Interviewer: How does a nanobody grip a sheet of strands where greasy side chains lie among charged ones, and backbone groups need hydrogen-bond partners? That is the problem posed by this site on the PKD domain of human polycystin-1-like protein 1.

The target sequence is: VANRLTSPSSALVNASVAFECWINFGTDVAYLWDFGDGTVSLGSSSSSHVYSREGEFTVEVLAFNNVSASTLRQQLFIVCEP

The starting nanobody is: QVQLVESGGGLVQPGGSLRLSCAASGFSIRDDSMIWVRQAPGKGPEWIAYISFNGGTYRDDSTKGRFTISRDNAKNTLYLQMTSLKPEDTALYYCARVTDEIINFDYRGPGTQVTVSS

The predicted pose of the binder on its target:
Amino acid sequence: VANRLTSPSSALVNASVAFECWINFGTDVAYLWDFGDGTVSLGSSSSSHVYSREGEFTVEVLAFNNVSASTLRQQLFIVCEP
Amino acid sequence: QVQLVESGGGLVQPGGSLRLSCAASGFSIRDDSMIWVRQAPGKGPEWIAYISFNGGTYRDDSTKGRFTISRDNAKNTLYLQMTSLKPEDTALYYCARVTDEIINFDYRGPGTQVTVSS
């Protein structure tokens, strides 16, 4: 099974968005999340984030341990309620 | 062809500063995530700084804020600003592009040598 980053393809402004990263390597893996809106945080393989403005964002997660690293990206659209 | 060329290393006394450069070709550095890694003699590789394609940066706590990663998109060049250097910072420093492929930190490119000695 390949490495993957999952999220909704879209969400509302001010809603909590759930992300999950699955990787096929190693132990002691750390995750650095860049949510594309200026927020960067160290976390776990699961993370959530709230976007305060509409737009298209690209989320990137860096999964790494002492011997390996990989990044995964996902785009999502944040929209105002119709 | 993707190519990364490091420079800026050298011999420096403890407490000194250096700025390392990583000139990239074959791809645009503005669109990729980049990392600095170092490897001291007889030790395994150690990542030390990361910049995401979004421009977010992170650095390992072990450097205690002494190292700063940045890039100049116009020059297609990645930088590592090092201050308050200590003898334990002596290592071969190299940069890497981080992708969805797994990067093994044991991979050895040419790098640039930093030696901190009185």

Designer: Every structure and binding outcome here is computed, and only experiments could confirm them. Numbering runs sequentially along each chain, without an antibody scheme.

At the start, the binder's CDR3 loop pairs its backbone with target V67, A69 and T71. CDR2 covers target L32 and L62 and hydrogen-bonds to the acidic D34 and E60, while CDR1 reaches target E60 and R73.

Interviewer: The first step combines N54->Q in CDR2 with D100->Q and I103->M in CDR3. What happens?

Designer: The result is more likely to bind, by the model, and becomes the working design. Binder Q54 keeps the asparagine's hydrogen bonds to target D34 and the T58 backbone. Binder M103 still pairs with target A69, while Q100 loses a backbone bond to target T71. Packing grows elsewhere, against target V40, L42 and L62, but this step alone cannot assign credit to any one replacement.

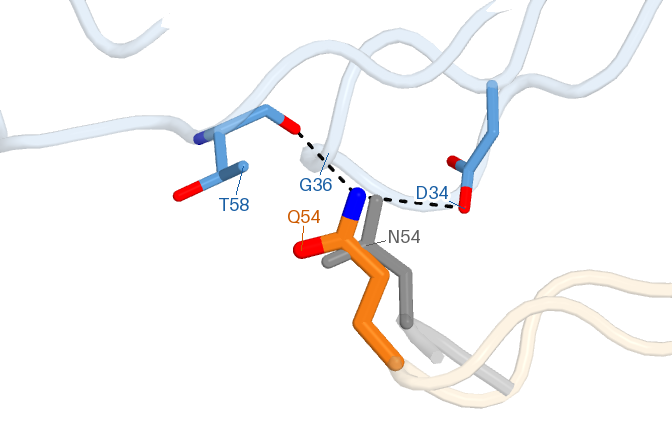
N54->Q beside target D34, G36 and T58, with the old side chain gray, the new one orange and target residues blue. Only one of the repeated predictions is pictured each time, with dashes for its possible hydrogen bonds; the text goes by what most predictions agree on, which may be fewer bonds.

Interviewer: What about reversing just one of them, M103->I?

Designer: The predicted chance of binding is about the same, so M103 stays. Isoleucine adds packing against target A69, but both residues bond to it through the backbone, which may explain the tolerance.

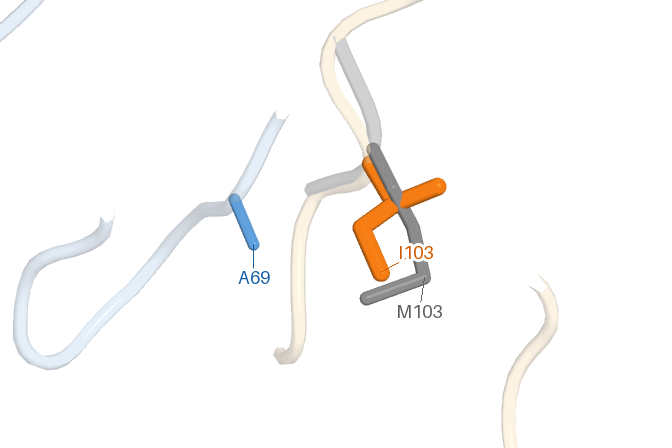
M103->I beside target A69.

Interviewer: And T57->I in CDR2?

Designer: By the model, binding is slightly more likely, and I57 joins the working design. A small polar side chain becomes hydrophobic, yet both only graze target V40. The contacts do not explain the gain.

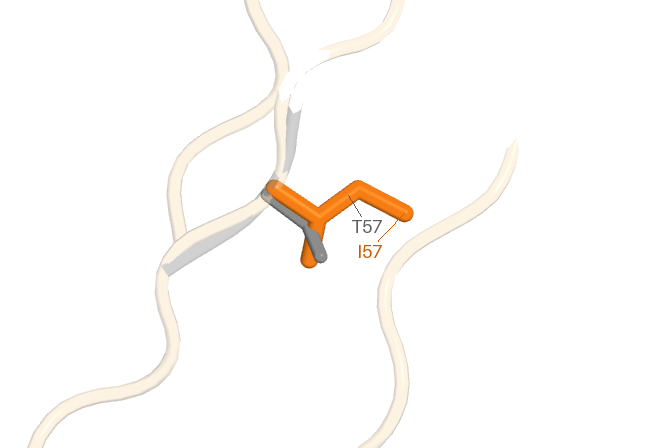
T57->I, with no target residue near enough to draw.

Interviewer: How does V98->P in CDR3 fare?

Designer: It is less likely to bind, by the model, so valine remains. Binder V98 rests against target L62, A69, S70 and T71, whereas proline keeps only L62 and T71. Nearby backbone bonds to target S70 also rearrange. Proline's ring restricts the backbone, and may distort the loop where it meets the target strand.

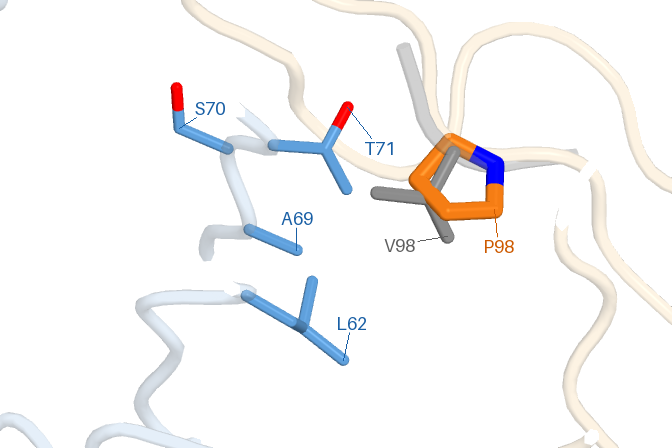
V98->P with target L62, A69, S70 and T71.

Interviewer: What does Y50->W do in CDR2?

Designer: It leaves the modelled likelihood of binding essentially unchanged, and Y50 is kept. Tryptophan still covers target L32 and L62 and spreads onto target W33, D34 and E60, but gives up tyrosine's hydrogen bond to E60. The gains and losses may cancel.

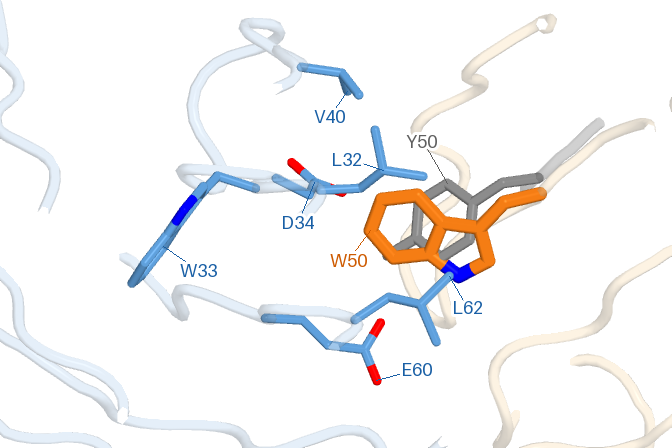
Y50->W with target L32, W33, D34, V40, E60 and L62.

Interviewer: Suppose CDR3 takes Q100->D, M103->I and F105->L together.

Designer: That design is about as likely to bind, by the model, and none of the three is adopted. Binder D100 adds a backbone bond to target T71, and I103 adds packing on target A69. Binder L105 loses the ring's contacts with target N66 and A69 but stays paired with V67. The individual effects could be small or could offset one another.

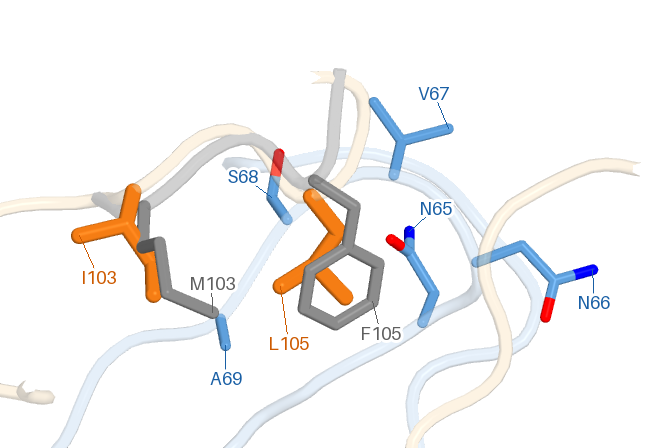
F105->L and M103->I with target N65, N66, V67, S68 and A69.

Interviewer: What about Q54->N alone?

Designer: Binding becomes far less likely in the model, so Q54 stays. Glutamine lies against target D34 and T58 and hydrogen-bonds to both, while asparagine retains only the bond to the T58 backbone. The same amide sits on a chain one carbon shorter, so reach may matter. This single replacement also points to Q54 as the likely source of the first step's gain.

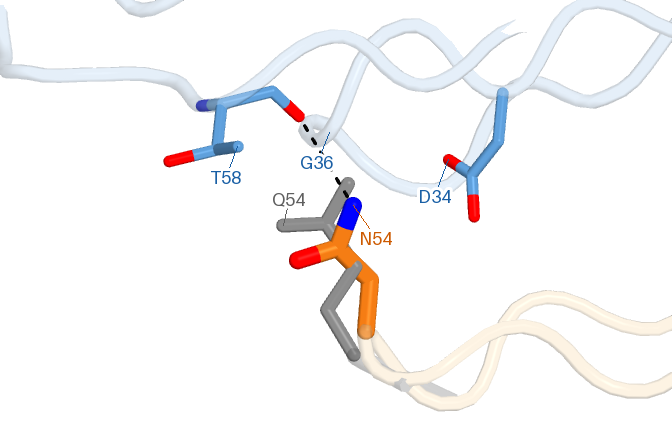
Q54->N with target D34, G36 and T58.

Interviewer: Next come S28->T and D32->S in CDR1, with Q100->G in CDR3.

Designer: Together they make the nanobody less likely to bind, by the model, and are dropped. Binder position 28 has no lasting contact, position 32 only brushes target R73, and G100 keeps the backbone bond to target S70. Elsewhere, binder D31 and T99 lose bonds to target R73 and T71, respectively. Glycine might loosen the loop, but no single replacement can be blamed.

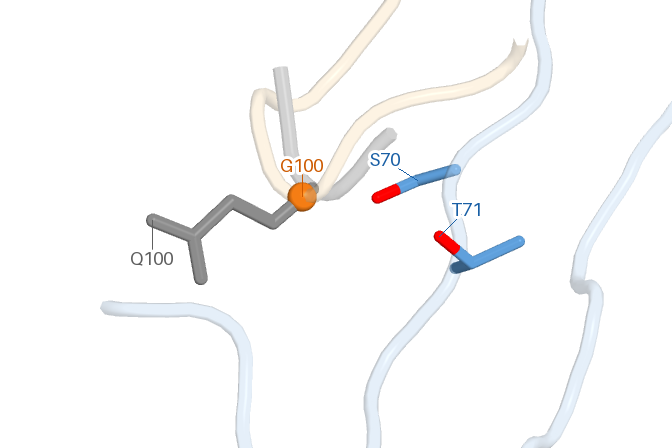
Q100->G with target S70 and T71.

Interviewer: What follows from S33->W in CDR1?

Designer: A lower predicted chance of binding, so serine is retained. Binder S33 simply hydrogen-bonds to target E60. Tryptophan does too, and also presses against target L32, D34, L62 and T71. However, binder Y50, Q54 and T99 each lose a hydrogen bond to the target, suggesting that the bulky ring disturbs the surrounding fit.

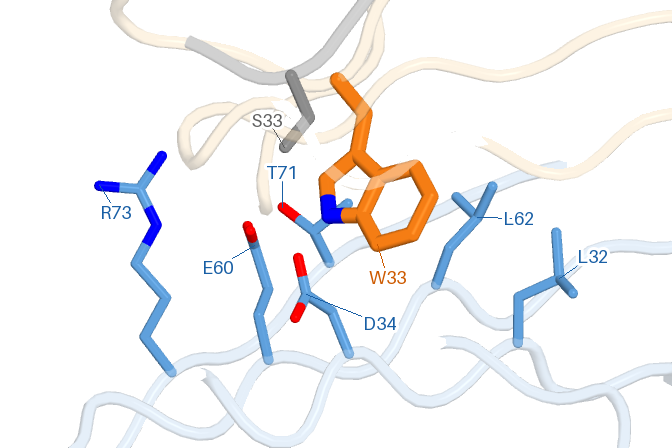
S33->W with target L32, D34, E60, L62, T71 and R73.

Interviewer: How does M103->I behave now that I57 is present?

Designer: The model finds it neither more nor less likely to bind, and methionine remains. Both residues make the same backbone bond to target A69, which needs no particular side chain.

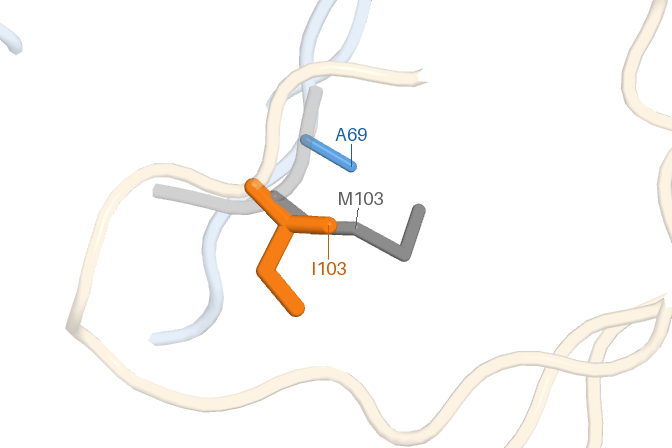
M103->I next to target A69.

Interviewer: And Q54->N, Q100->D and M103->I in one step?

Designer: Far less likely to bind, by the model, so the working design stands. Binder positions 100 and 103 keep their backbone bonds. This time N54 holds its hydrogen bonds to both target D34 and T58, losing only the packing against T58. Asparagine is the likely cause, given its effect alone, but a broken bond to target D34 cannot explain both results. The contacts only partly account for so large a drop.

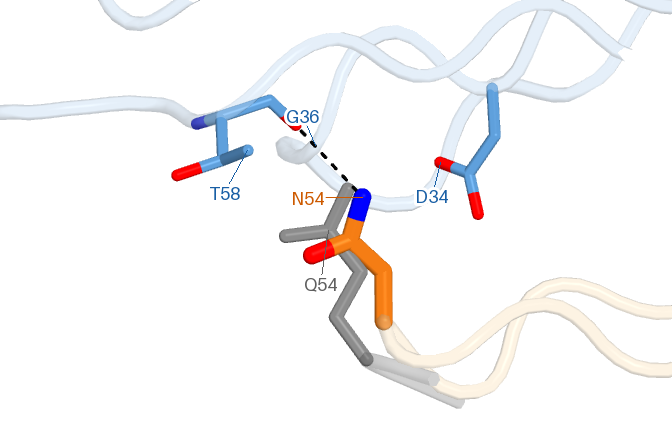
Q54->N near target D34, G36 and T58.

Interviewer: What does Q100->D do by itself?

Designer: The computed likelihood of binding holds level, and Q100 stays. Either residue bonds to target S70 through its backbone, so the added negative charge seems to matter little here.

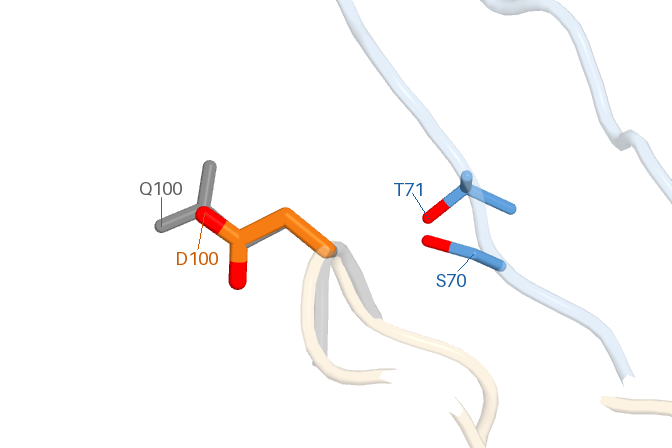
Q100->D with target S70 and T71.

Interviewer: And N104->D, further along CDR3?

Designer: Binding is about equally likely in the model, and N104 is kept. Asparagine hydrogen-bonds to target S68, while aspartate merely skims target V67. That bond appears dispensable.

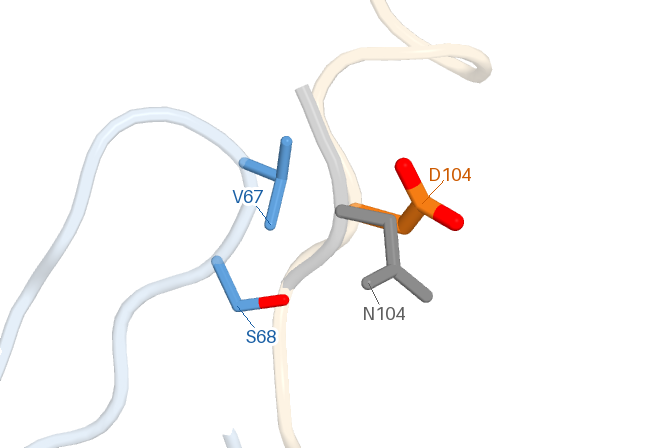
N104->D with target V67 and S68.

Interviewer: What happens next door with F105->Y?

Designer: This one is slightly more likely to bind, by the model, and enters the working design. Tyrosine preserves the ring's packing along target N66 to A69 and the backbone pairing with V67. It adds hydrogen bonds to the backbone of target N65 and S68. Its hydroxyl plausibly suits a loop that offers polar backbone groups beside the ring.

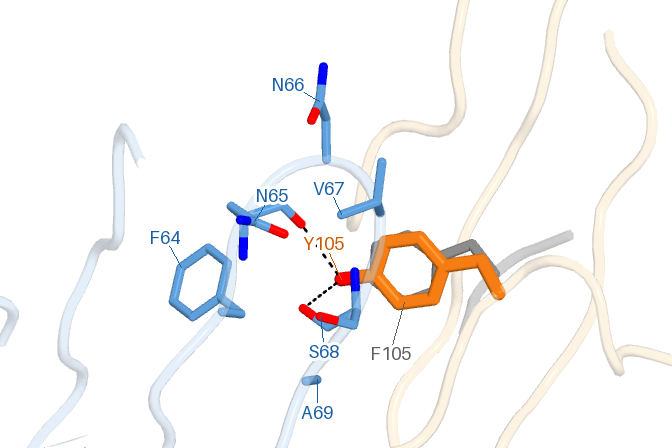
F105->Y with target F64, N65, N66, V67, S68 and A69.

Interviewer: How about E101->H in CDR3?

Designer: The model's odds of binding hardly move, so glutamate stays. Both side chains make only glancing contact with target A69 and S70, which probably leaves their different chemistry little to act on.

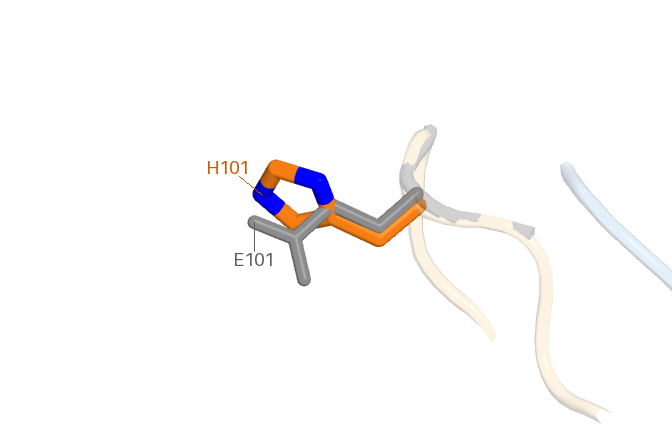
E101->H, with no target residue close enough to show.

Interviewer: And I35->W in CDR1?

Designer: By the model, that is less likely to bind, and I35 remains. Isoleucine scarcely reaches target L62, whereas tryptophan lies against target L32, L62 and F64. Meanwhile binder T99 and Y105 lose hydrogen bonds to target S70 and S68, and binder Y58 loses its packing on target V40. As at position 33, added bulk seems to cost contacts elsewhere.

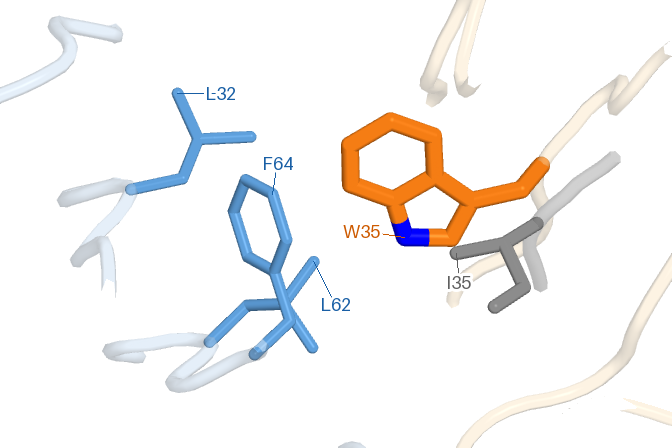
I35->W with target L32, L62 and F64.

Interviewer: Which design comes out best overall?

Designer: The one carrying N54->Q, T57->I, D100->Q, I103->M and F105->Y. By the model, it is far more likely to bind than the starting nanobody, though confidence in its predicted interface is moderate.

Its sequence is: QVQLVESGGGLVQPGGSLRLSCAASGFSIRDDSMIWVRQAPGKGPEWIAYISFQGGIYRDDSTKGRFTISRDNAKNTLYLQMTSLKPEDTALYYCARVTQEIMNYDYRGPGTQVTVSS

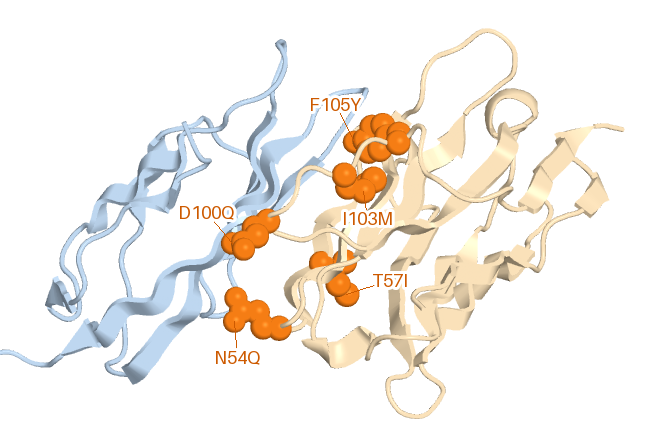
The whole final complex, with the target pale blue, the binder pale orange and side chains that differ from the start as orange spheres.

Interviewer: So what does this target want from a binder?

Designer: The predictions most clearly favor glutamine over asparagine at binder position 54, beside target D34 and T58. Around it, the modelled interface uses small polar S33 and S52 to bond to the target's acids, and aromatic Y50, F53 and Y58 to cover the sheet, with tryptophan tolerated at 50. Isoleucine at 57 has a slight, unexplained edge.

In CDR3, they favor a backbone that can pair along target V67 to T71, with valine at binder position 98 and, by a small margin, tyrosine at 105. Binder positions 100, 101, 103 and 104 tolerate the single replacements tried. The predictions argue against proline at 98, the combination of T28, S32 and G100, and tryptophan at 33 or 35, where extra packing comes with the loss of existing hydrogen bonds.